The target was large ribosomal subunit protein uL10 from Entomospira: MERKIQPKKIEAAKKLVQEIGGAKDLFFTEYQGLTVKQLTTLRKELRTHDATYAVVKNSMVRAAFRELGKSDLDKYFVGTSAIMFTHGEESGPAAKALTTFAKENKALVVKGGYVGGEEYDANAVISYSQLPTRIDLIAMLARTLNEPVAQFARALQAVADQKEA

The starting binder was a nanobody, numbered here sequentially along its chain: QVQLQESGGGLVQAGGSLRLTCALSERSSGLAEMGWFRQPPGKEREFVASLNPRDGSTHYTDSVKGRFTISRDNAENTLYLQMNSLKTEDTAVYYCAATYIRKSGSGGYDDYWGQGTQVTVSS

Predicted structure:
Amino acid sequence: MERKIQPKKIEAAKKLVQEIGGAKDLFFTEYQGLTVKQLTTLRKELRTHDATYAVVKNSMVRAAFRELGKSDLDKYFVGTSAIMFTHGEESGPAAKALTTFAKENKALVVKGGYVGGEEYDANAVISYSQLPTRIDLIAMLARTLNEPVAQFARALQAVADQKEA
Amino acid sequence: QVQLQESGGGLVQAGGSLRLTCALSERSSGLAEMGWFRQPPGKEREFVASLNPRDGSTHYTDSVKGRFTISRDNAENTLYLQMNSLKTEDTAVYYCAATYIRKSGSGGYDDYWGQGTQVTVSS
């Protein structure tokens, strides 16, 4: 009796492994309490940023992570889990759409991510999704150089130079 | 902890060229921006050039456009500043800088600076 063997279950597990391994970046969420309308809206928005959003079974994700050597990410898959998979050149716009939706819909909780081969906690995903503009980043670097103590030292040097005259 | 190490500074005649190198101690997807600053004698530090590692875009201060080129090598985790047609006003201590996303804890960003390398352009 081969009633327990289902080719479709084996195919679905292989497909999840392929989907995880083929994605650019992964973002981990808990979606309990979202309505079907909210999920549909989220999926449509994320597709405009070359991202797909899938509800997942925790045991199947853990098996896929084990095969891919990513078992240290298992900790994110407790409760009612879903993954955003990004596929485009940049994950920033998709991540921004996801975190903006979570602000507006409290049932969606962003728990972490796997970005560029590195683990991000929830706060890091928020920082990633809300990176300042290039001009703001340049300004932040420049401000570190112009500390008040350095300006005070320059004023003292100007007084010293006057005494040579 | 991220460390930045500049090299390639020195004495060069006006019209000459130098290539500055900045080695970053950690490869990280959290690298948000990198750049070069300089401090001329008796002046405040000023922006020279920046590179966004996520999309490759660059920005230059006006006084160096067309003469300086910022670039990076992902394989060696290094940032370069190619300085051509050097002028005496390019004399300064040059600093490499980088901004990283904080990957765990309170969120936000961390800024890191090198120690600086002296560039002196003689007439």
């Amino acid at each position: 009796m081969e009633r327990k063997i289902q080719p479709k279950k084996i195919e679905a597990a292989k497909k999840l492994v392929q989907e995880i391994g083929g994605a650019k970046d992964l973002f981990f969420t808990e979606y309990q309490g979202l309505t079907v309308k909210q999920l549909t809206t989220l999926r449509k928005e994320l597709r405009t940023h070359d991202a797909t959003y899938a509800v997942v079974k925790n045991s199947m994700v853990r098996a896929a992570f084990r095969e891919l050597g990513k078992s240290d990410l298992d900790k994110y898959f407790v409760g009612t889990s879903a993954i955003m998979f990004t596929h485009g050149e940049e994950s920033g716009p998709a991540a921004k759409a996801l975190t903006t939706f979570a602000k507006e819909n409290k049932a969606l909780v962003v728990k972490g991510g796997y970005v560029g081969g590195e683990e991000y906690d929830a706060n890091a995903v928020i920082s990633y999704s809300q990176l300042p503009t290039r001009i703001d980043l340049i300004a932040m670097l420049a401000r570190t150089l112009n500390e008040p103590v350095a300006q005070f030292a320059r004023a003292l040097q100007a007084v010293a130079d006057q005494k040579e005259a | 902890q991220v460390q930045l190490q500049e090299s390639g500074g020195g004495l060069v005649q006006a019209g000459g060229s130098l290539r500055l190198t900045c080695a970053l101690s950690e490869r990280s997807s959290g690298l948000a921006e990198m750049g070069w600053f300089r401090q001329p004698p008796g002046k405040e530090r000023e922006f020279v050039a920046s590179l966004n590692p996520r999309d490759g875009s660059t920005h230059y201060t006006d006084s160096v456009k067309g003469r300086f080129t910022i670039s990076r090598d992902n394989a060696e985790n290094t940032l370069y500043l190619q300085m051509n047609s050097l002028k005496t006003e390019d004399t300064a201590v040059y600093y490499c800088a980088a901004t990283y996303i904080r990957k765990s804890g309170s969120g936000g960003y961390d800024d890191y600076w090198g120690q600086g390398t002296q560039v002196t352009v003689s007439s």

All structures and binding effects below were computed, and none was tested by experiment.

The first mutant of the starting design, which served as the baseline, was Ser28Gly/Ser57Asp/Asp111Glu. In the binder, Ser28 (CDR1) had hydrogen-bonded to target Glu118, Ser57 (CDR2) had hydrogen-bonded to target Arg134, and Asp111 (CDR3) had rested against target Leu141. With these mutations, predicted binding came out weaker than for the baseline. Asp57 formed a salt bridge with Arg134 and Glu111 added a hydrogen bond to target Thr144, but Gly28 made no lasting contact and the binder shifted. Losses around CDR1 may have outweighed the gains, although no single mutation could be blamed.

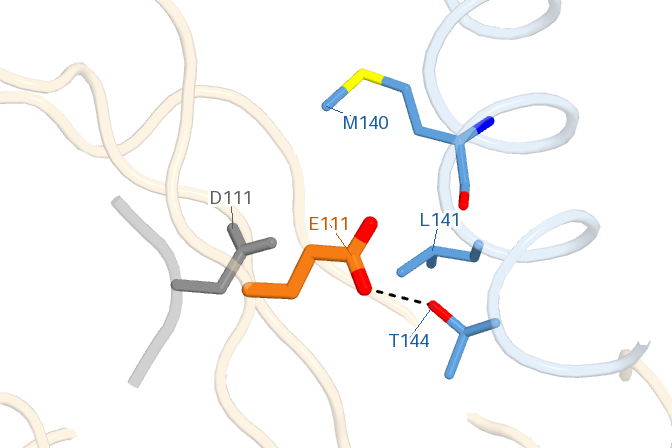
Asp111Glu near target Met140, Leu141 and Thr144, with the old side chain gray, the new one orange and target residues blue. Throughout, dashed lines are the polar contacts of just the one model drawn; the text goes by what most predictions agree on, which may be fewer bonds.

In Ser50Tyr/Gly105His, the CDR2 serine had only grazed target Arg134 and Ile138, while the CDR3 glycine had made backbone hydrogen bonds to target Asp121 and Asn123. This mutant was predicted to be a far worse binder than the baseline. It could not be placed reliably on the target. Either large ring might have crowded a site suited to a small residue.

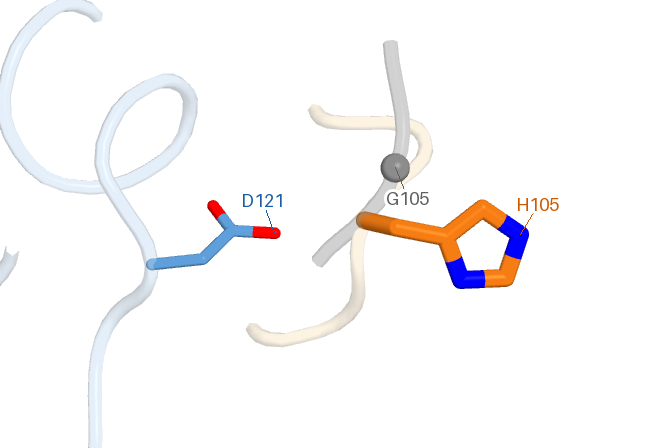
Gly105His beside target Asp121.

Ser50Tyr/Ile101Leu/Ser104Asp paired the same CDR2 mutation with two in CDR3, where Ile101 had lain against target Tyr128 and Leu131, and Ser104 had brushed target Asp121. The prediction flagged a large loss of affinity. Again no dependable binding arrangement emerged. The shared Tyr50 was a suspect, but reshaping residue 101 or placing a negative charge near Asp121 could also have contributed.

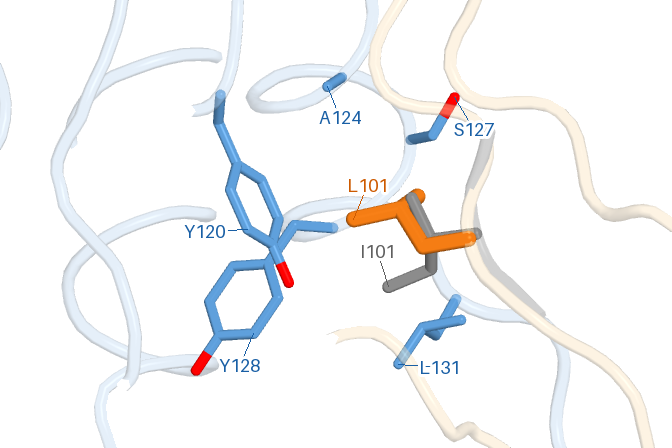
Ile101Leu, overlaid on the baseline pose, with target Tyr120, Tyr128 and Leu131.

Lys103Ile replaced a CDR3 lysine that had contacted target Tyr120, formed a salt bridge with target Glu118 and shared a backbone hydrogen bond with target Asp121. The mutation was expected to leave binding about as it was. Isoleucine retained the Tyr120 contact and the backbone bond. The pose shifted, CDR1 lost several hydrogen bonds, and binder Arg54 found a salt bridge with target Asp25. The lysine's charge thus seemed dispensable, perhaps because of this compensation. The baseline stayed unchanged.

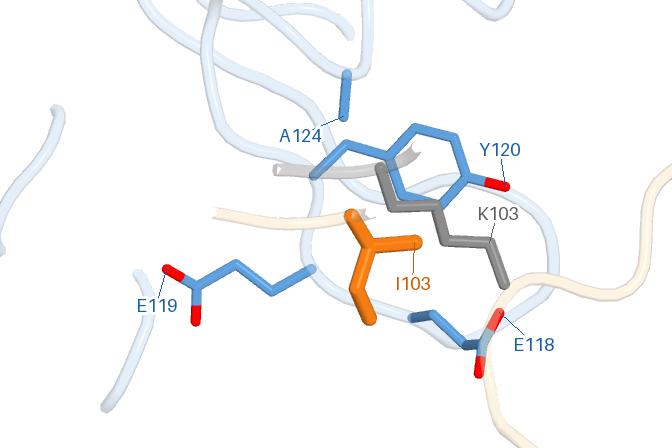
Lys103Ile with target Glu118, Glu119 and Tyr120.

Arg102Tyr altered a CDR3 residue that had only a glancing contact with target Ala124. Built from the same baseline, the mutant was by far the weaker binder in the prediction. Its position on the target was uncertain, and so small an original contact did not explain the loss. The arginine may have supported the loop's shape.

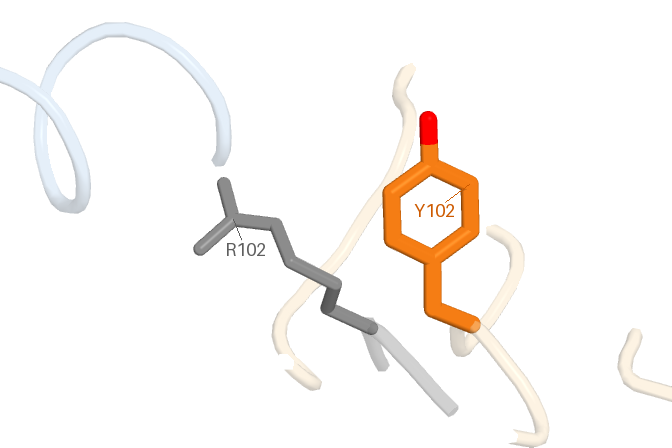
Arg102Tyr, with no target residue near enough to be drawn.

In Gly30Ala/Asn52Thr, CDR1 Gly30 had hydrogen-bonded through its backbone to target Tyr120, and CDR2 Asn52 had lacked a persistent target contact. With this pair, computed binding came out stronger, and the mutant became the baseline. Ala30 kept the backbone bond, Thr52 lightly touched target Arg134, and binder His59 gained a hydrogen bond to that arginine, although binder Ala97 and Asp111 loosened from target Leu141. Both new residues restrict the backbone more than their predecessors and might have steadied the loops, but their effects were not separated.

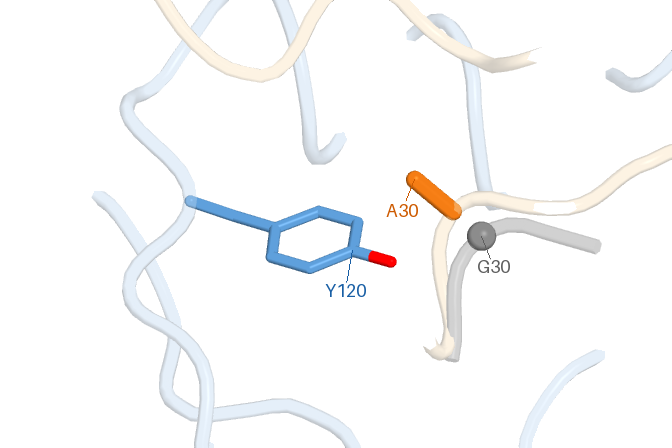
Gly30Ala beside target Tyr120.

Thr99Val/Ser106Asn/Asp111Pro lay entirely in CDR3. In the baseline, Thr99 had contacted target Leu141, Ser106 had skimmed target Asn123, and Asp111 had made marginal contact with target Met140 and Leu141. The mutant was modeled as a better binder, and all three mutations were carried forward. Val99 nestled against target Leu137 and Leu141, Pro111 met Leu141 and Thr144, and Asn106 remained peripheral. Exchanging a hydroxyl and a carboxylate for hydrocarbon plausibly suited this nonpolar helical surface, though the credit belonged to the set.

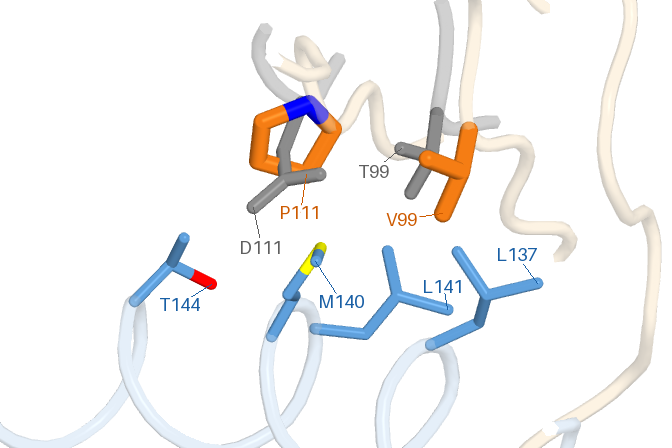
Thr99Val and Asp111Pro with target Leu137, Met140, Leu141 and Thr144.

Tyr109Leu changed a CDR3 tyrosine that had hydrogen-bonded to the target backbone at Ser127 and Gln130 while lying against Ser127, Leu131, Pro132 and Met140. The calculation flagged a steep drop in affinity. Leucine still reached the last three residues but made neither hydrogen bond, and binder Val99 and Pro111 each lost a contact. Hydrophobicity alone was apparently insufficient at a site where tyrosine supplied both a broad ring and a hydroxyl.

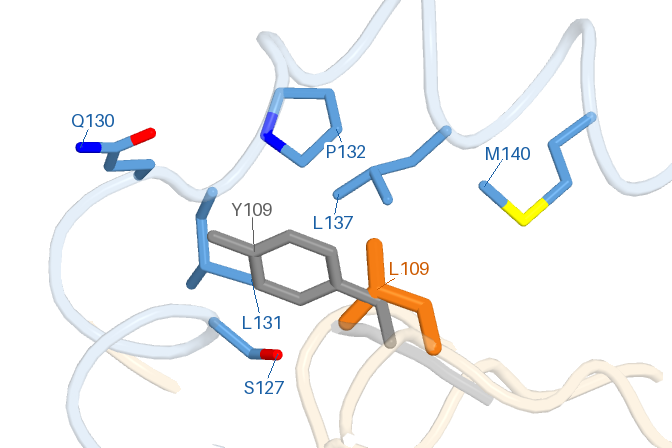
Tyr109Leu with target Ser127, Gln130, Leu131, Pro132 and Met140.

Ser50Asp replaced the CDR2 serine, which by now hydrogen-bonded to target Arg134. It was expected to improve binding and was adopted into the baseline. Aspartate formed a salt bridge with Arg134 and fitted against both that residue and target Ile138, while binder Ala32 gained contact with target Leu137. Because this mutation stood alone, it gave good grounds to infer that a short, negative side chain complemented the arginine.

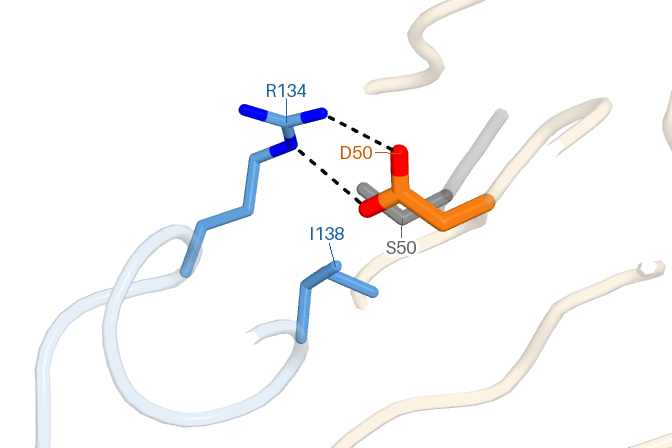
Ser50Asp with target Arg134 and Ile138.

Asp50Tyr/Gly108Ser changed that salt-bridging aspartate together with a CDR3 glycine whose backbone had hydrogen-bonded to target Ser127. Relative to the baseline from which it was built, the mutant was predicted to be a much weaker binder. Tyr50 leaned on target Arg134 and Leu137 without a salt bridge, Ser108 lost the backbone bond, and binder Ala32 lost its contacts with target Leu131 and Leu137. Every mutant containing Tyr50 had fared badly, suggesting that the ring was too bulky, but it had never been tested alone.

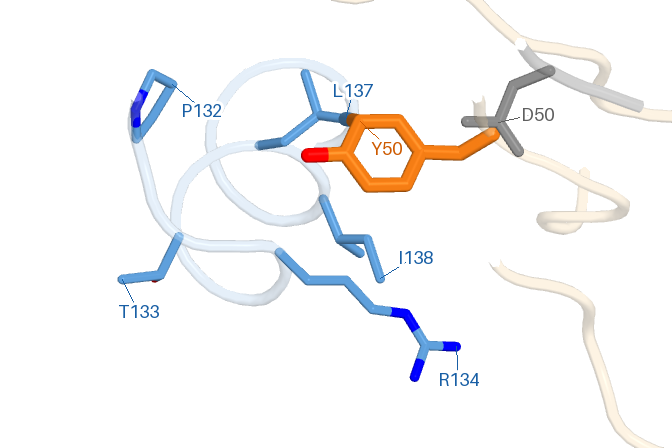
Asp50Tyr with target Arg134, Leu137 and Ile138.

Ala97Phe enlarged a residue at the base of CDR3 that had sat against target Leu141. With phenylalanine, modeled binding came out weaker than for the baseline. The ring still touched Leu141, but binder Phe37 no longer did, and binder Ala32 and Val99 lost contact with target Leu137. The added bulk probably displaced neighbors in a patch that was already well filled.

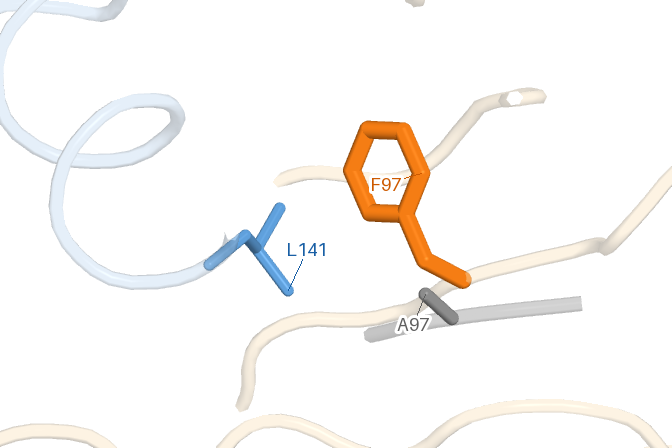
Ala97Phe beside target Leu141.

Arg54Leu replaced a CDR2 arginine that had stretched along target Tyr128 and Leu131 and hydrogen-bonded to the Tyr128 backbone. The mutant was computed to be a worse binder than the baseline. Leucine kept only the Leu131 contact, and binder Ser28 and Ser29 lost hydrogen bonds to target Glu118, Val115 and Tyr120. A shorter, uncharged side chain may have suited this site poorly, with effects extending to CDR1.

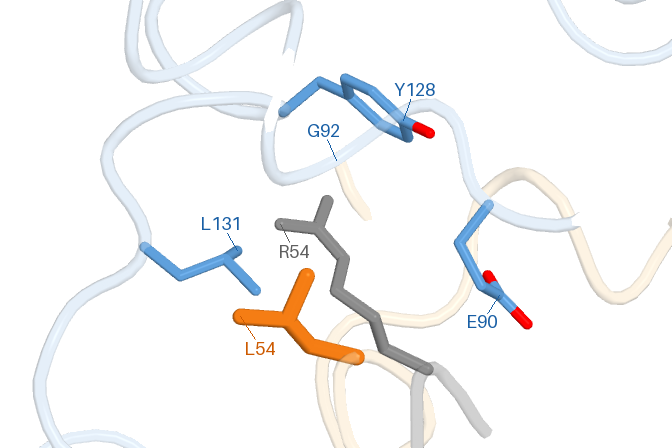
Arg54Leu with target Glu90, Tyr128 and Leu131.

Ala32Lys altered the CDR1 alanine tucked against target Leu131 and Leu137. The model flagged a large loss of affinity. Lysine touched only Leu131, and binder Arg54 lost its packing against target Tyr128. A long, charged side chain was probably hard to accommodate between two leucines, which offered no partner for its charge.

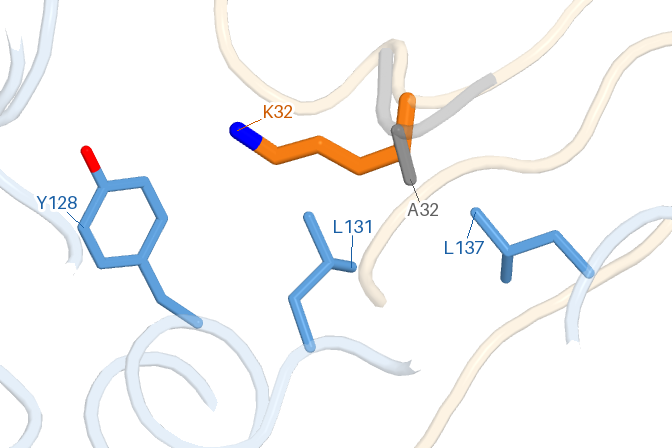
Ala32Lys with target Tyr128, Leu131 and Leu137.

Ser28Thr/Asp50Ser/Lys103Arg spanned all three CDRs. Binder Ser28 had hydrogen-bonded to target Glu118, while Asp50 and Lys103 had formed salt bridges with target Arg134 and Glu118, respectively. The combination was expected to weaken binding. All three interactions disappeared, although Arg103 still lay against target Glu118 and Tyr120, and binder Ser29 lost its hold on target Val115 and Tyr120. Reversing the favorable Ser50Asp mutation probably accounted for part of the decline, and the loosened CDR1 may have added to it.

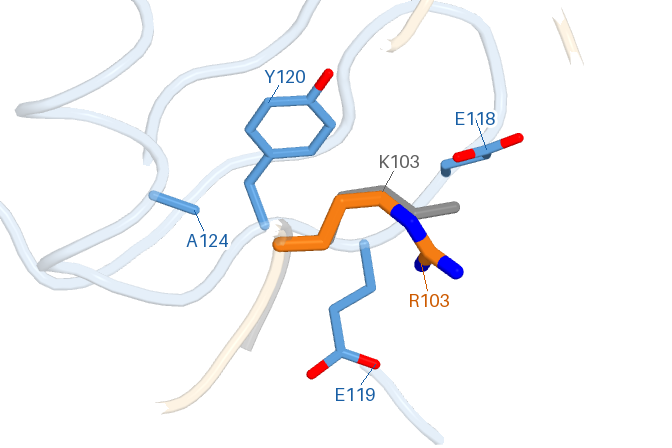
Lys103Arg with target Glu118, Glu119 and Tyr120.

Arg54Lys returned to the CDR2 arginine that contacted target Tyr128 and Leu131. Built from the baseline, this mutant was predicted to be neither appreciably stronger nor weaker, and arginine was retained. Lysine gave up those contacts and merely brushed target Glu90, so the contacts did not explain the tie. Taken with Arg54Leu, the result suggested that a long, positive side chain mattered more than arginine's particular interactions.

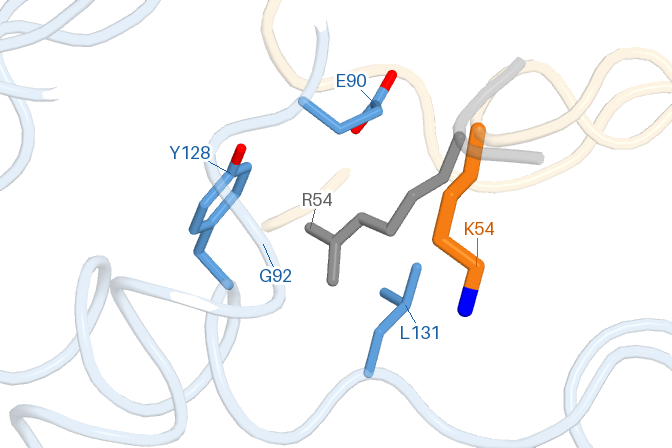
Arg54Lys with target Glu90, Tyr128 and Leu131.

The best design overall was therefore Gly30Ala/Ser50Asp/Asn52Thr/Thr99Val/Ser106Asn/Asp111Pro. It had a confidently modeled interface and was predicted to bind far better than the starting nanobody.

Its sequence was: QVQLQESGGGLVQAGGSLRLTCALSERSSALAEMGWFRQPPGKEREFVADLTPRDGSTHYTDSVKGRFTISRDNAENTLYLQMNSLKTEDTAVYYCAAVYIRKSGNGGYDPYWGQGTQVTVSS

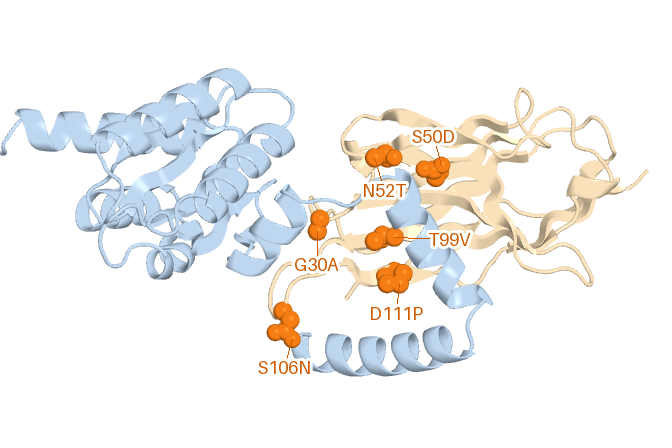
The final complex, with the target pale blue, the binder pale orange and side chains that differ from the start as orange spheres.

The predictions favored a close-fitting, nonpolar cover for target Leu131, Leu137, Ile138, Leu141 and Leu145. The binder supplied it through small alanines at 32 and 97, Val99, Ile101, Pro111 and the framework aromatics Phe37, Phe47 and Trp113. Specific polar partners bordered this surface. Target Arg134 was best met by aspartate at binder position 50, assisted by His59, and the target backbone at Ser127 and Gln130 by binder Tyr109. Binder position 54 favored a long, basic residue. The best design also kept Ser28 and Ser29 hydrogen-bonded to the target strands around Val115, Glu118 and Tyr120, whereas the charge of binder Lys103 appeared less important.

In the binder, the predictions argued against a long, charged residue at 32, a large ring at 97, leucine at 54 or 109, and tyrosine at 102. On evidence from combined mutations only, they also favored avoiding tyrosine at 50 and preserving the glycines at 105 and 108, whose backbones bonded directly to the target.